# An antibody against a halobacterial output domain

A phenylalanine on a short helix, with acidic residues close by, was the most distinctive feature of this site. The target was a halobacterial output domain-containing protein from Haloferacales, possibly a single domain of it, and the binder was an antibody Fv.

Target sequence: MRNSQSRPIGDDECVSDAVMEAVAAASEQSPMALPPLGDSVDMEFVDQLFVPSTTIRSIRFSYAGHDIVLARDQIRVH

Starting design: VH: QVQLKESGPGLVAPSQSLSITCTVSGFSLTSHAIHWVRQPPGKGLEWLGMMDNDGDTSYNSALKSRLSISKDNSKSQVFLKMNSLQTDDTAMYYCASSYSNFSNLINYWGQGTSVTVSS VL: DIVMTQSPSSLAMSVGQKVTMNCKSSQSLLEDEDNINFLAWYQQKPGQSPKLLIYFASIRYSGVPDRFIGSGSGTDFTLTISSVEAEDLADYFCQQSYSEVFTFGGGTKVEIK

Backbone model:
């Protein structure tokens, strides 16, 4: 059985909400119980992942006790 | 408004210790790392070390035996101590900050404090 | 430690000319899985503190004019000022953050004729 904590990101989905939802699911909490994502990561860097000309595949950071790997099309929560 | 300000002794005799205080505002030391960087007159930048939000430190390899970084989160202060000063330790000393998650990005700098090591 | 070598050590240009400076690291700064180069460029104008200019080799920090262009990957990096202005008179430093012990290059001094 494959244990994956990856979550896809929809084309028009808010990335910060997607990250918070992914962590909420992994921790069995409401997204409303989580701290603001901007306390853990500079959102300017997150935005650079989504610039059309980017060569960055993913960025890594800690949030709400989890290690996050954020890519354009998915979020992995560890 | 993010601000960092260094406060140091100005003049220090050789063989003595240097103590510099970095006072920060506009962010919390529980989410940011503080770097120390020095610049001798007319020369380049030399990274001395950093302390992350958890209090873990990393130091310049050549200077590690003489350096100590500590902090007081409640006072929003970070401290640099350097022992056994010599005249070639004369420099401008800066504190600077980054998010701890992105310590590779030193995006805010203090104005620096000048330290002269002379008898 | 990772040694950072910048060239040239100094240069002088007229306003409007293209400025190119190089930074070479003693080992790769590329994290392959994320495709991120842990290389930053700082500008230091006379009498001022350094300011972050470029991060991840090629991304301009907030408020940095479009004329500043970072490029390169692995061990070889370039900072280009496409059309230099008088206010670009400064020392420019590259810095690696690939290892936990950060190191700066020796700097390139840009003068305006």

All structures and binding changes here were computed from modelled interfaces, and none was measured. H: and L: mark the antibody's heavy and light chains, each numbered sequentially, and unprefixed residues belong to the target.

At the start, H:F102, H:L105 and L:Y55 surrounded that phenylalanine, F45, while H:Y99 rested against D42. CDR-L1 ran along T55 to R60, where a target loop leads into a strand. Each step applied swaps to the reference, the best design up to that point.

## Step 1: H:N101->S / H:F102->Q / L:D34->S / L:Y55->D

These four swaps were predicted to be harmful. L:S34 kept the backbone hydrogen bond to R57 but lost the aspartate's bond to S58 and salt bridge to R60. L:D55 left F45, H:Q102 traded packing on V41 for a bond to the D42 backbone, and H:S101 lost a bond to S62. No single loss could be blamed.

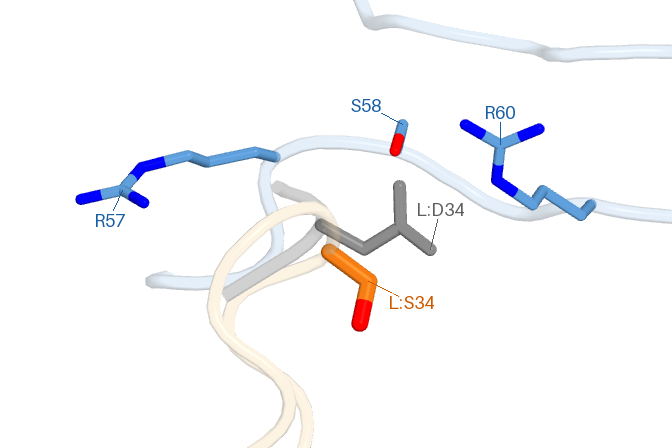
L:D34->S beside R57, S58 and R60, with the old side chain gray, the new one orange and target residues blue. Here and below, any dashes link polar atoms that lie close in one sampled model; the description keeps to bonds found in a majority of the models.

## Step 2: H:Y99->H / L:D34->S / L:F56->M

The modelled interface deteriorated with this trio. L:S34 again gave up S58 and R60, H:H99 shifted from D42 to S40 and V41, and L:M56 only grazed I56, where the phenylalanine had packed. Lost charge pairing and looser packing may both have contributed.

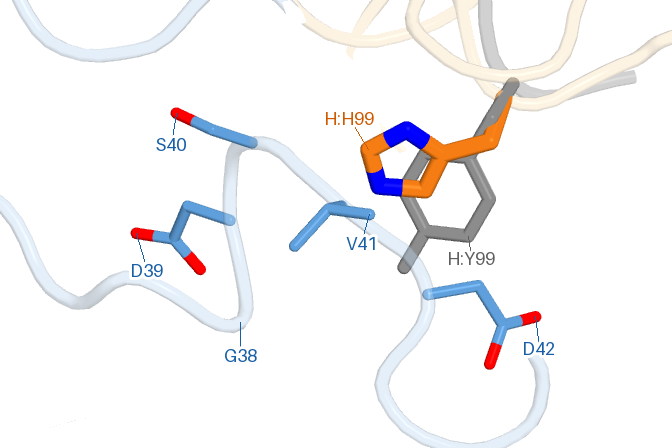
H:Y99->H with the target stretch from G38 to D42.

## Step 3: H:N107->K

Predicted affinity increased with this lysine in CDR-H3. The asparagine had scarcely reached D42, whereas H:K107 packed against it and formed salt bridges to both D42 and E44. A long, positive side chain plausibly suited these neighbouring carboxylates. H:S31 also gained a bond to the D39 backbone, and the design became the reference.

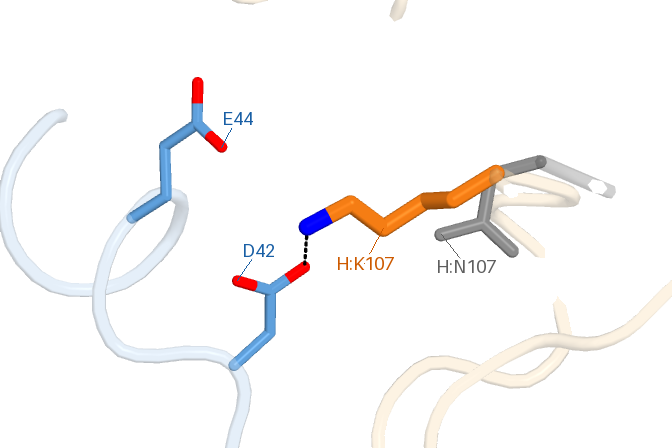
H:N107->K next to D42 and E44.

## Step 4: L:E33->Q / L:D34->A / L:N35->Q / L:Y61->R

This light-chain set came out behind in the prediction. Neutralising L:E33 and L:D34 removed both salt bridges to R60, along with the hydrogen bond to S58. L:Q35 lost the asparagine's bond to the T55 backbone, and L:R61 stayed as marginal to E44 as the tyrosine had been. Stripping polar partners from CDR-L1 was the likeliest cost.

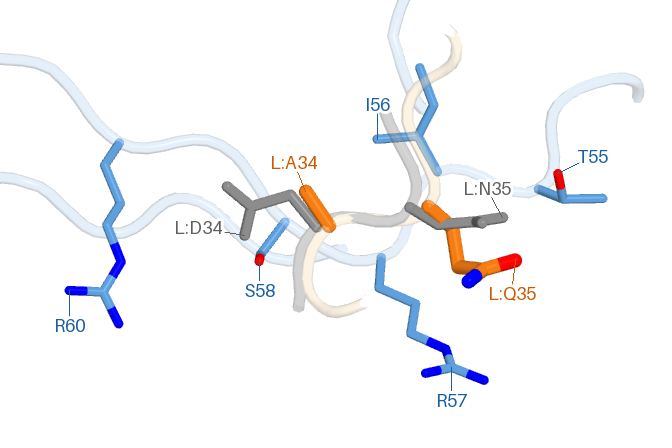
L:D34->A / L:N35->Q opposite T55, I56, R57, S58 and R60.

## Step 5: H:H32->R / H:N101->D / L:D32->E

With these three swaps the modelled interface improved, giving a new reference. H:D101 left the asparagine's contacts with S40, F61 and S62 to bond with the D42 backbone and pack against F45, which H:S103 now touched too. H:R32 only brushed G38 and D39, and L:E32 retained the backbone bond to R57. Closer enclosure of F45 may have helped, but no swap was tested alone.

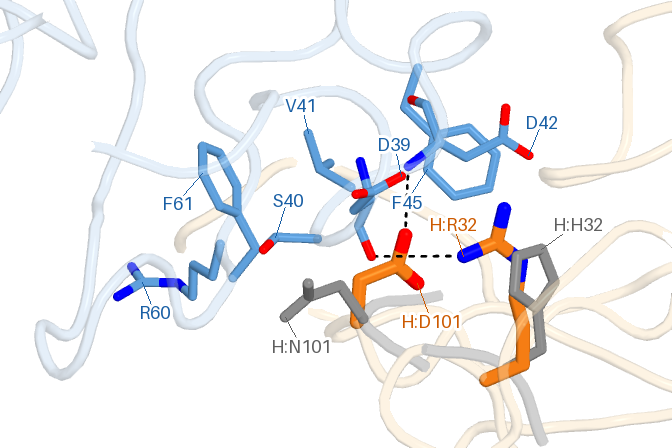
H:N101->D / H:H32->R with target residues including D39, S40, D42, F45 and F61.

## Step 6: H:Y99->R

Arginine at this CDR-H3 position sharply decreased predicted affinity. Like the tyrosine, it bonded to the G38 backbone and packed against V41 and D42, and elsewhere H:S31 lost its packing on D39. The contacts did not explain so large a drop. Perhaps the broad ring fitted better, and the new charge found no salt bridge despite nearby acids.

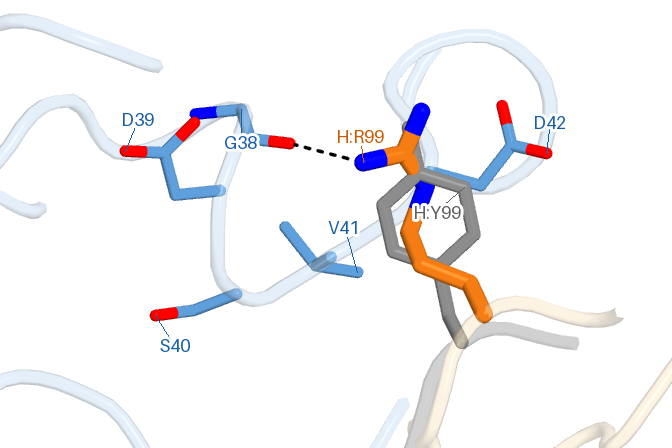
H:Y99->R alongside G38, D39, S40, V41 and D42.

## Step 7: H:L105->I / L:N35->Q / L:Y55->I

The prediction placed this combination behind the reference. Both isoleucines touched F45, but framework residue L:Y55 had also been hydrogen-bonding to E44, which isoleucine cannot do. L:Q35 again missed the T55 backbone, and H:D101 and H:S103 slipped off F45. Keeping hydrophobic side chains there was apparently not enough.

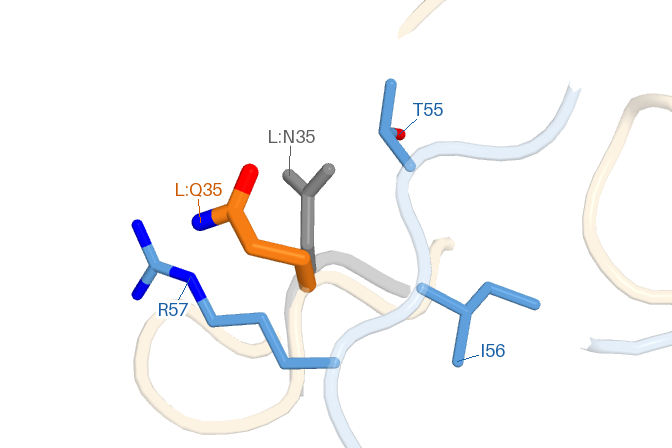
L:N35->Q near T55, I56 and R57.

## Step 8: L:Y61->H

This CDR-L2 swap was predicted to be harmless, with no clear gain, so the reference stayed. The tyrosine had no lasting target contact, while the histidine hydrogen-bonded to E44. The bridge from H:K107 to E44, which had lapsed in the reference, also returned. Exposed polar contacts may gain little because they replace bonds to water.

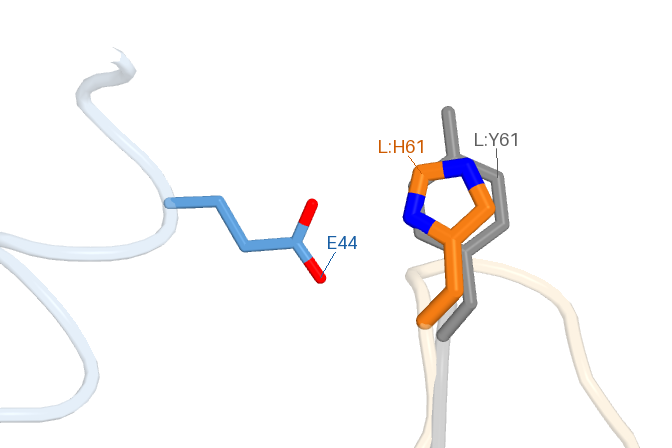
L:Y61->H and the target's E44.

## Step 9: H:T30->N / H:N104->F / L:Y61->H / L:F102->L

This set came out ahead in the prediction and was carried forward. L:H61 and H:K107 engaged E44 as in step 8, while H:D101 lost its bond to D42. The other three positions made no steady target contact before or after. Since the histidine alone had been neutral, they presumably contributed indirectly, perhaps through loop shape, but the contacts did not show how.

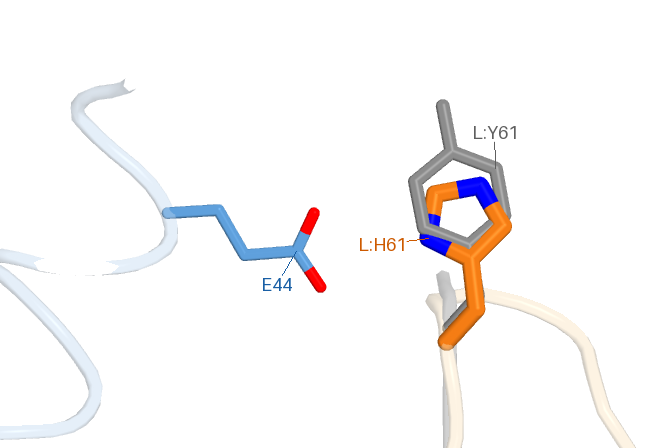
L:Y61->H shown with E44.

## Step 10: H:Y99->H / H:F102->L / H:S103->H / L:Y55->M

The modelled interface deteriorated badly under these swaps. H:L102 kept F45 but exchanged I59 and R60 for V41 and D42. H:H103 and H:D101 lost F45, H:H99 lost S40, and L:M55 lost the bond to E44. Replacing three large rings at once probably disturbed the fit around the helix.

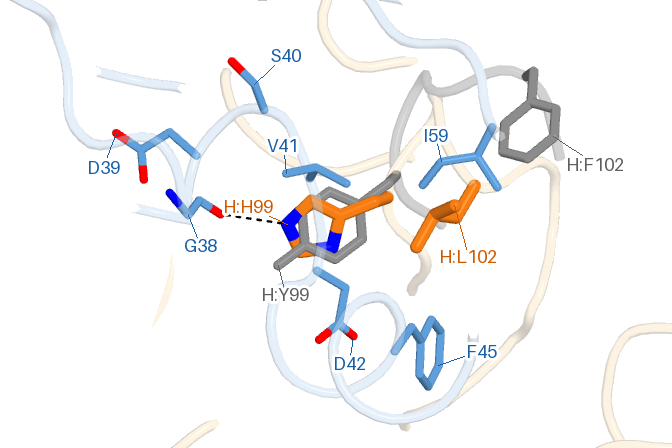
H:Y99->H / H:F102->L with target residues including S40, V41, D42, F45 and I59.

## Step 11: H:Y99->K / H:F102->Y / H:K107->G / L:N35->Y

These swaps were predicted to be very harmful. H:G107 lost both salt bridges, and although H:K99 made its own to D42, it abandoned G38, S40 and V41. H:Y102 held F45 but not I59 or R60, and L:Y35 packed against T55 without the backbone bond. A lysine elsewhere did not make up for these combined losses.

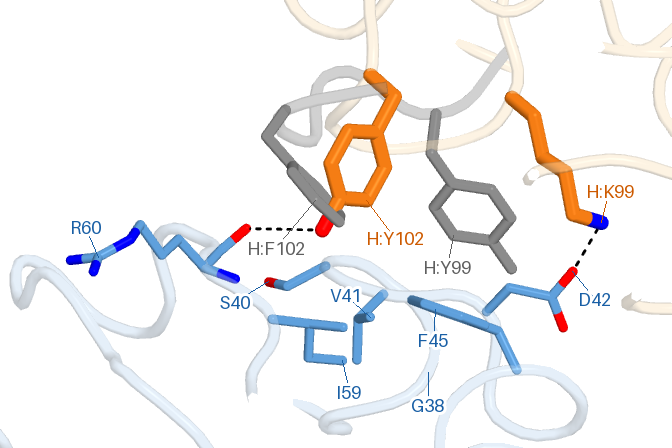
H:Y99->K / H:F102->Y with target residues including G38, D42, F45, I59 and R60.

## Step 12: H:D101->S / H:K107->S / L:H61->R

Predicted affinity decreased with this trio. H:S107 hardly reached D42, and H:S101 moved from F45 to F61 and the S62 backbone. L:R61 turned a hydrogen bond with E44 into a salt bridge, which may have partly offset the missing lysine.

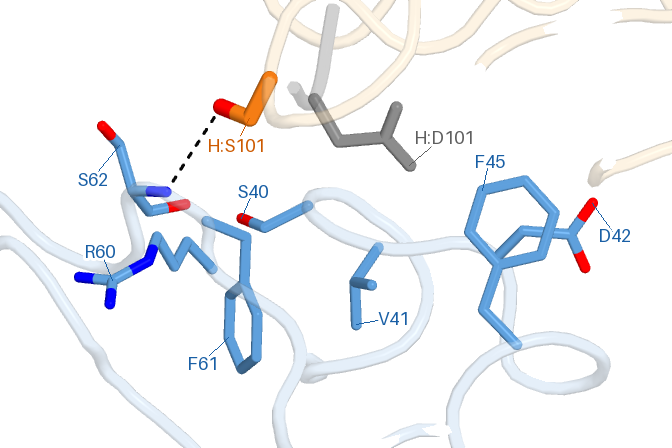
H:D101->S among target residues including D42, F45, F61 and S62.

## Step 13: H:K107->A

Alanine here came out far behind in the prediction. The complex could not be modelled with confidence, so its contacts were unknown. A methyl group cannot replace the lysine's salt bridges to D42 and E44, a likely reason for the drop.

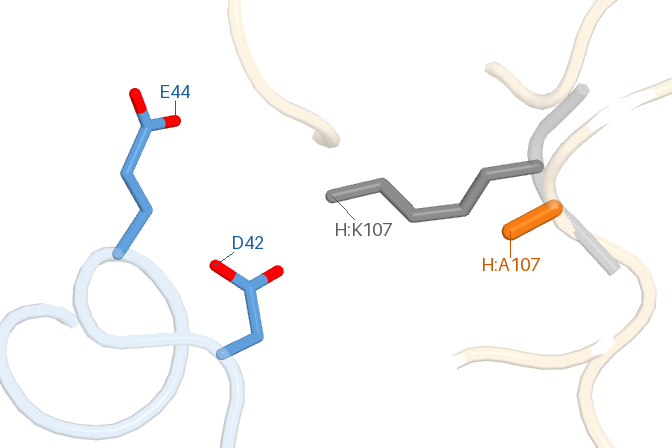
H:K107->A with D42 and E44.

## Step 14: H:Y99->S / H:S103->D / L:E32->D / L:D34->G

Predicted affinity fell steeply with these four swaps, and no reliable binding arrangement emerged. They removed the ring that had covered S40 to D42 and the carboxylate that had paired with R60. They also put a charge where H:S103 had touched F45 and shortened a residue bonded to R57. The individual effects could not be separated.

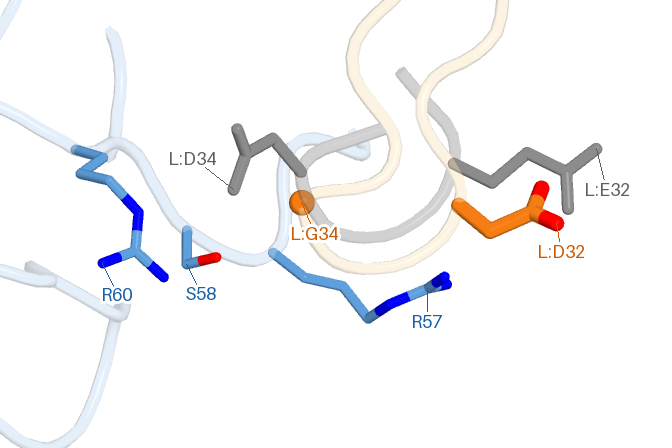
L:D34->G / L:E32->D with R57, S58 and R60.

## Step 15: H:K107->G

Glycine alone was predicted to be severely harmful, again leaving the binding arrangement uncertain. Since alanine had behaved similarly, losing the charged side chain that bridged D42 and E44 seemed a better explanation than glycine's flexibility.

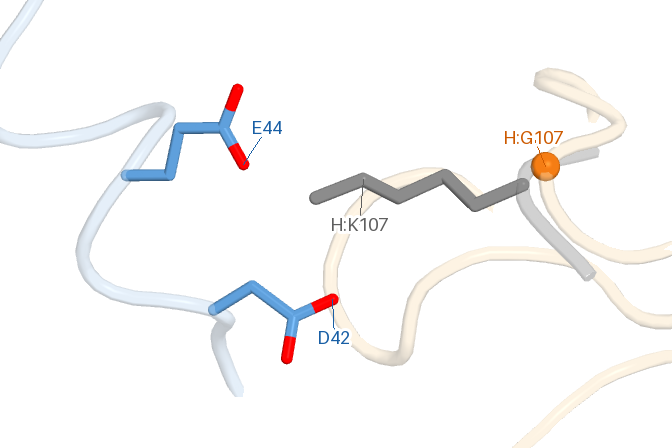
H:K107->G with D42 and E44.

## The resulting design

The best design overall came from step 9 and combined the swaps of steps 3, 5 and 9. It was far ahead of the start in the prediction, with a confidently modelled interface.

Final design: VH: QVQLKESGPGLVAPSQSLSITCTVSGFSLNSRAIHWVRQPPGKGLEWLGMMDNDGDTSYNSALKSRLSISKDNSKSQVFLKMNSLQTDDTAMYYCASSYSDFSFLIKYWGQGTSVTVSS VL: DIVMTQSPSSLAMSVGQKVTMNCKSSQSLLEEEDNINFLAWYQQKPGQSPKLLIYFASIRHSGVPDRFIGSGSGTDFTLTISSVEAEDLADYFCQQSYSEVLTFGGGTKVEIK

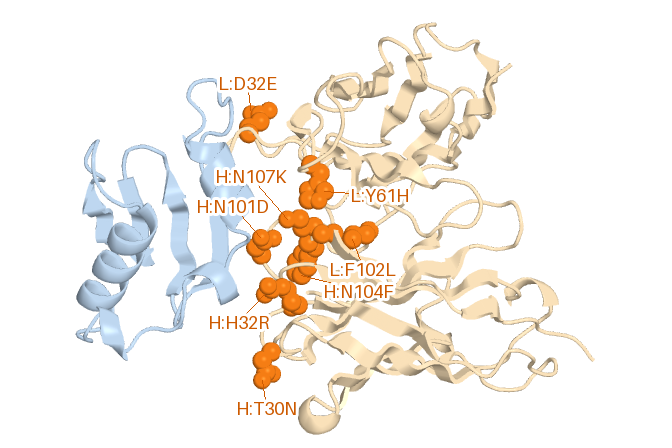
The whole final complex, with the target pale blue, the binder pale orange and side chains that differ from the start as orange spheres.

## What the target wanted from a binder

The predictions favored a long, positive side chain at H:107, facing D42 and E44, and tyrosine at H:99, lying over S40 to D42. These had the firmest support, from single swaps.

Combined swaps suggested the rest. The favored designs enclosed F45 with H:D101, H:F102, H:S103, H:L105, L:Y55 and L:F56, with L:Y55 also bonding to E44. Along the loop and strand, they kept an acid at L:34 for S58 and R60, and asparagine at L:35 for the T55 backbone.

The predictions argued against small side chains at H:107, replacing the rings around F45, and removing acids from CDR-L1. Positive charge was not favored everywhere near the target's acids: it helped the modelled interface at H:107, but arginine at H:99 was strongly disfavored.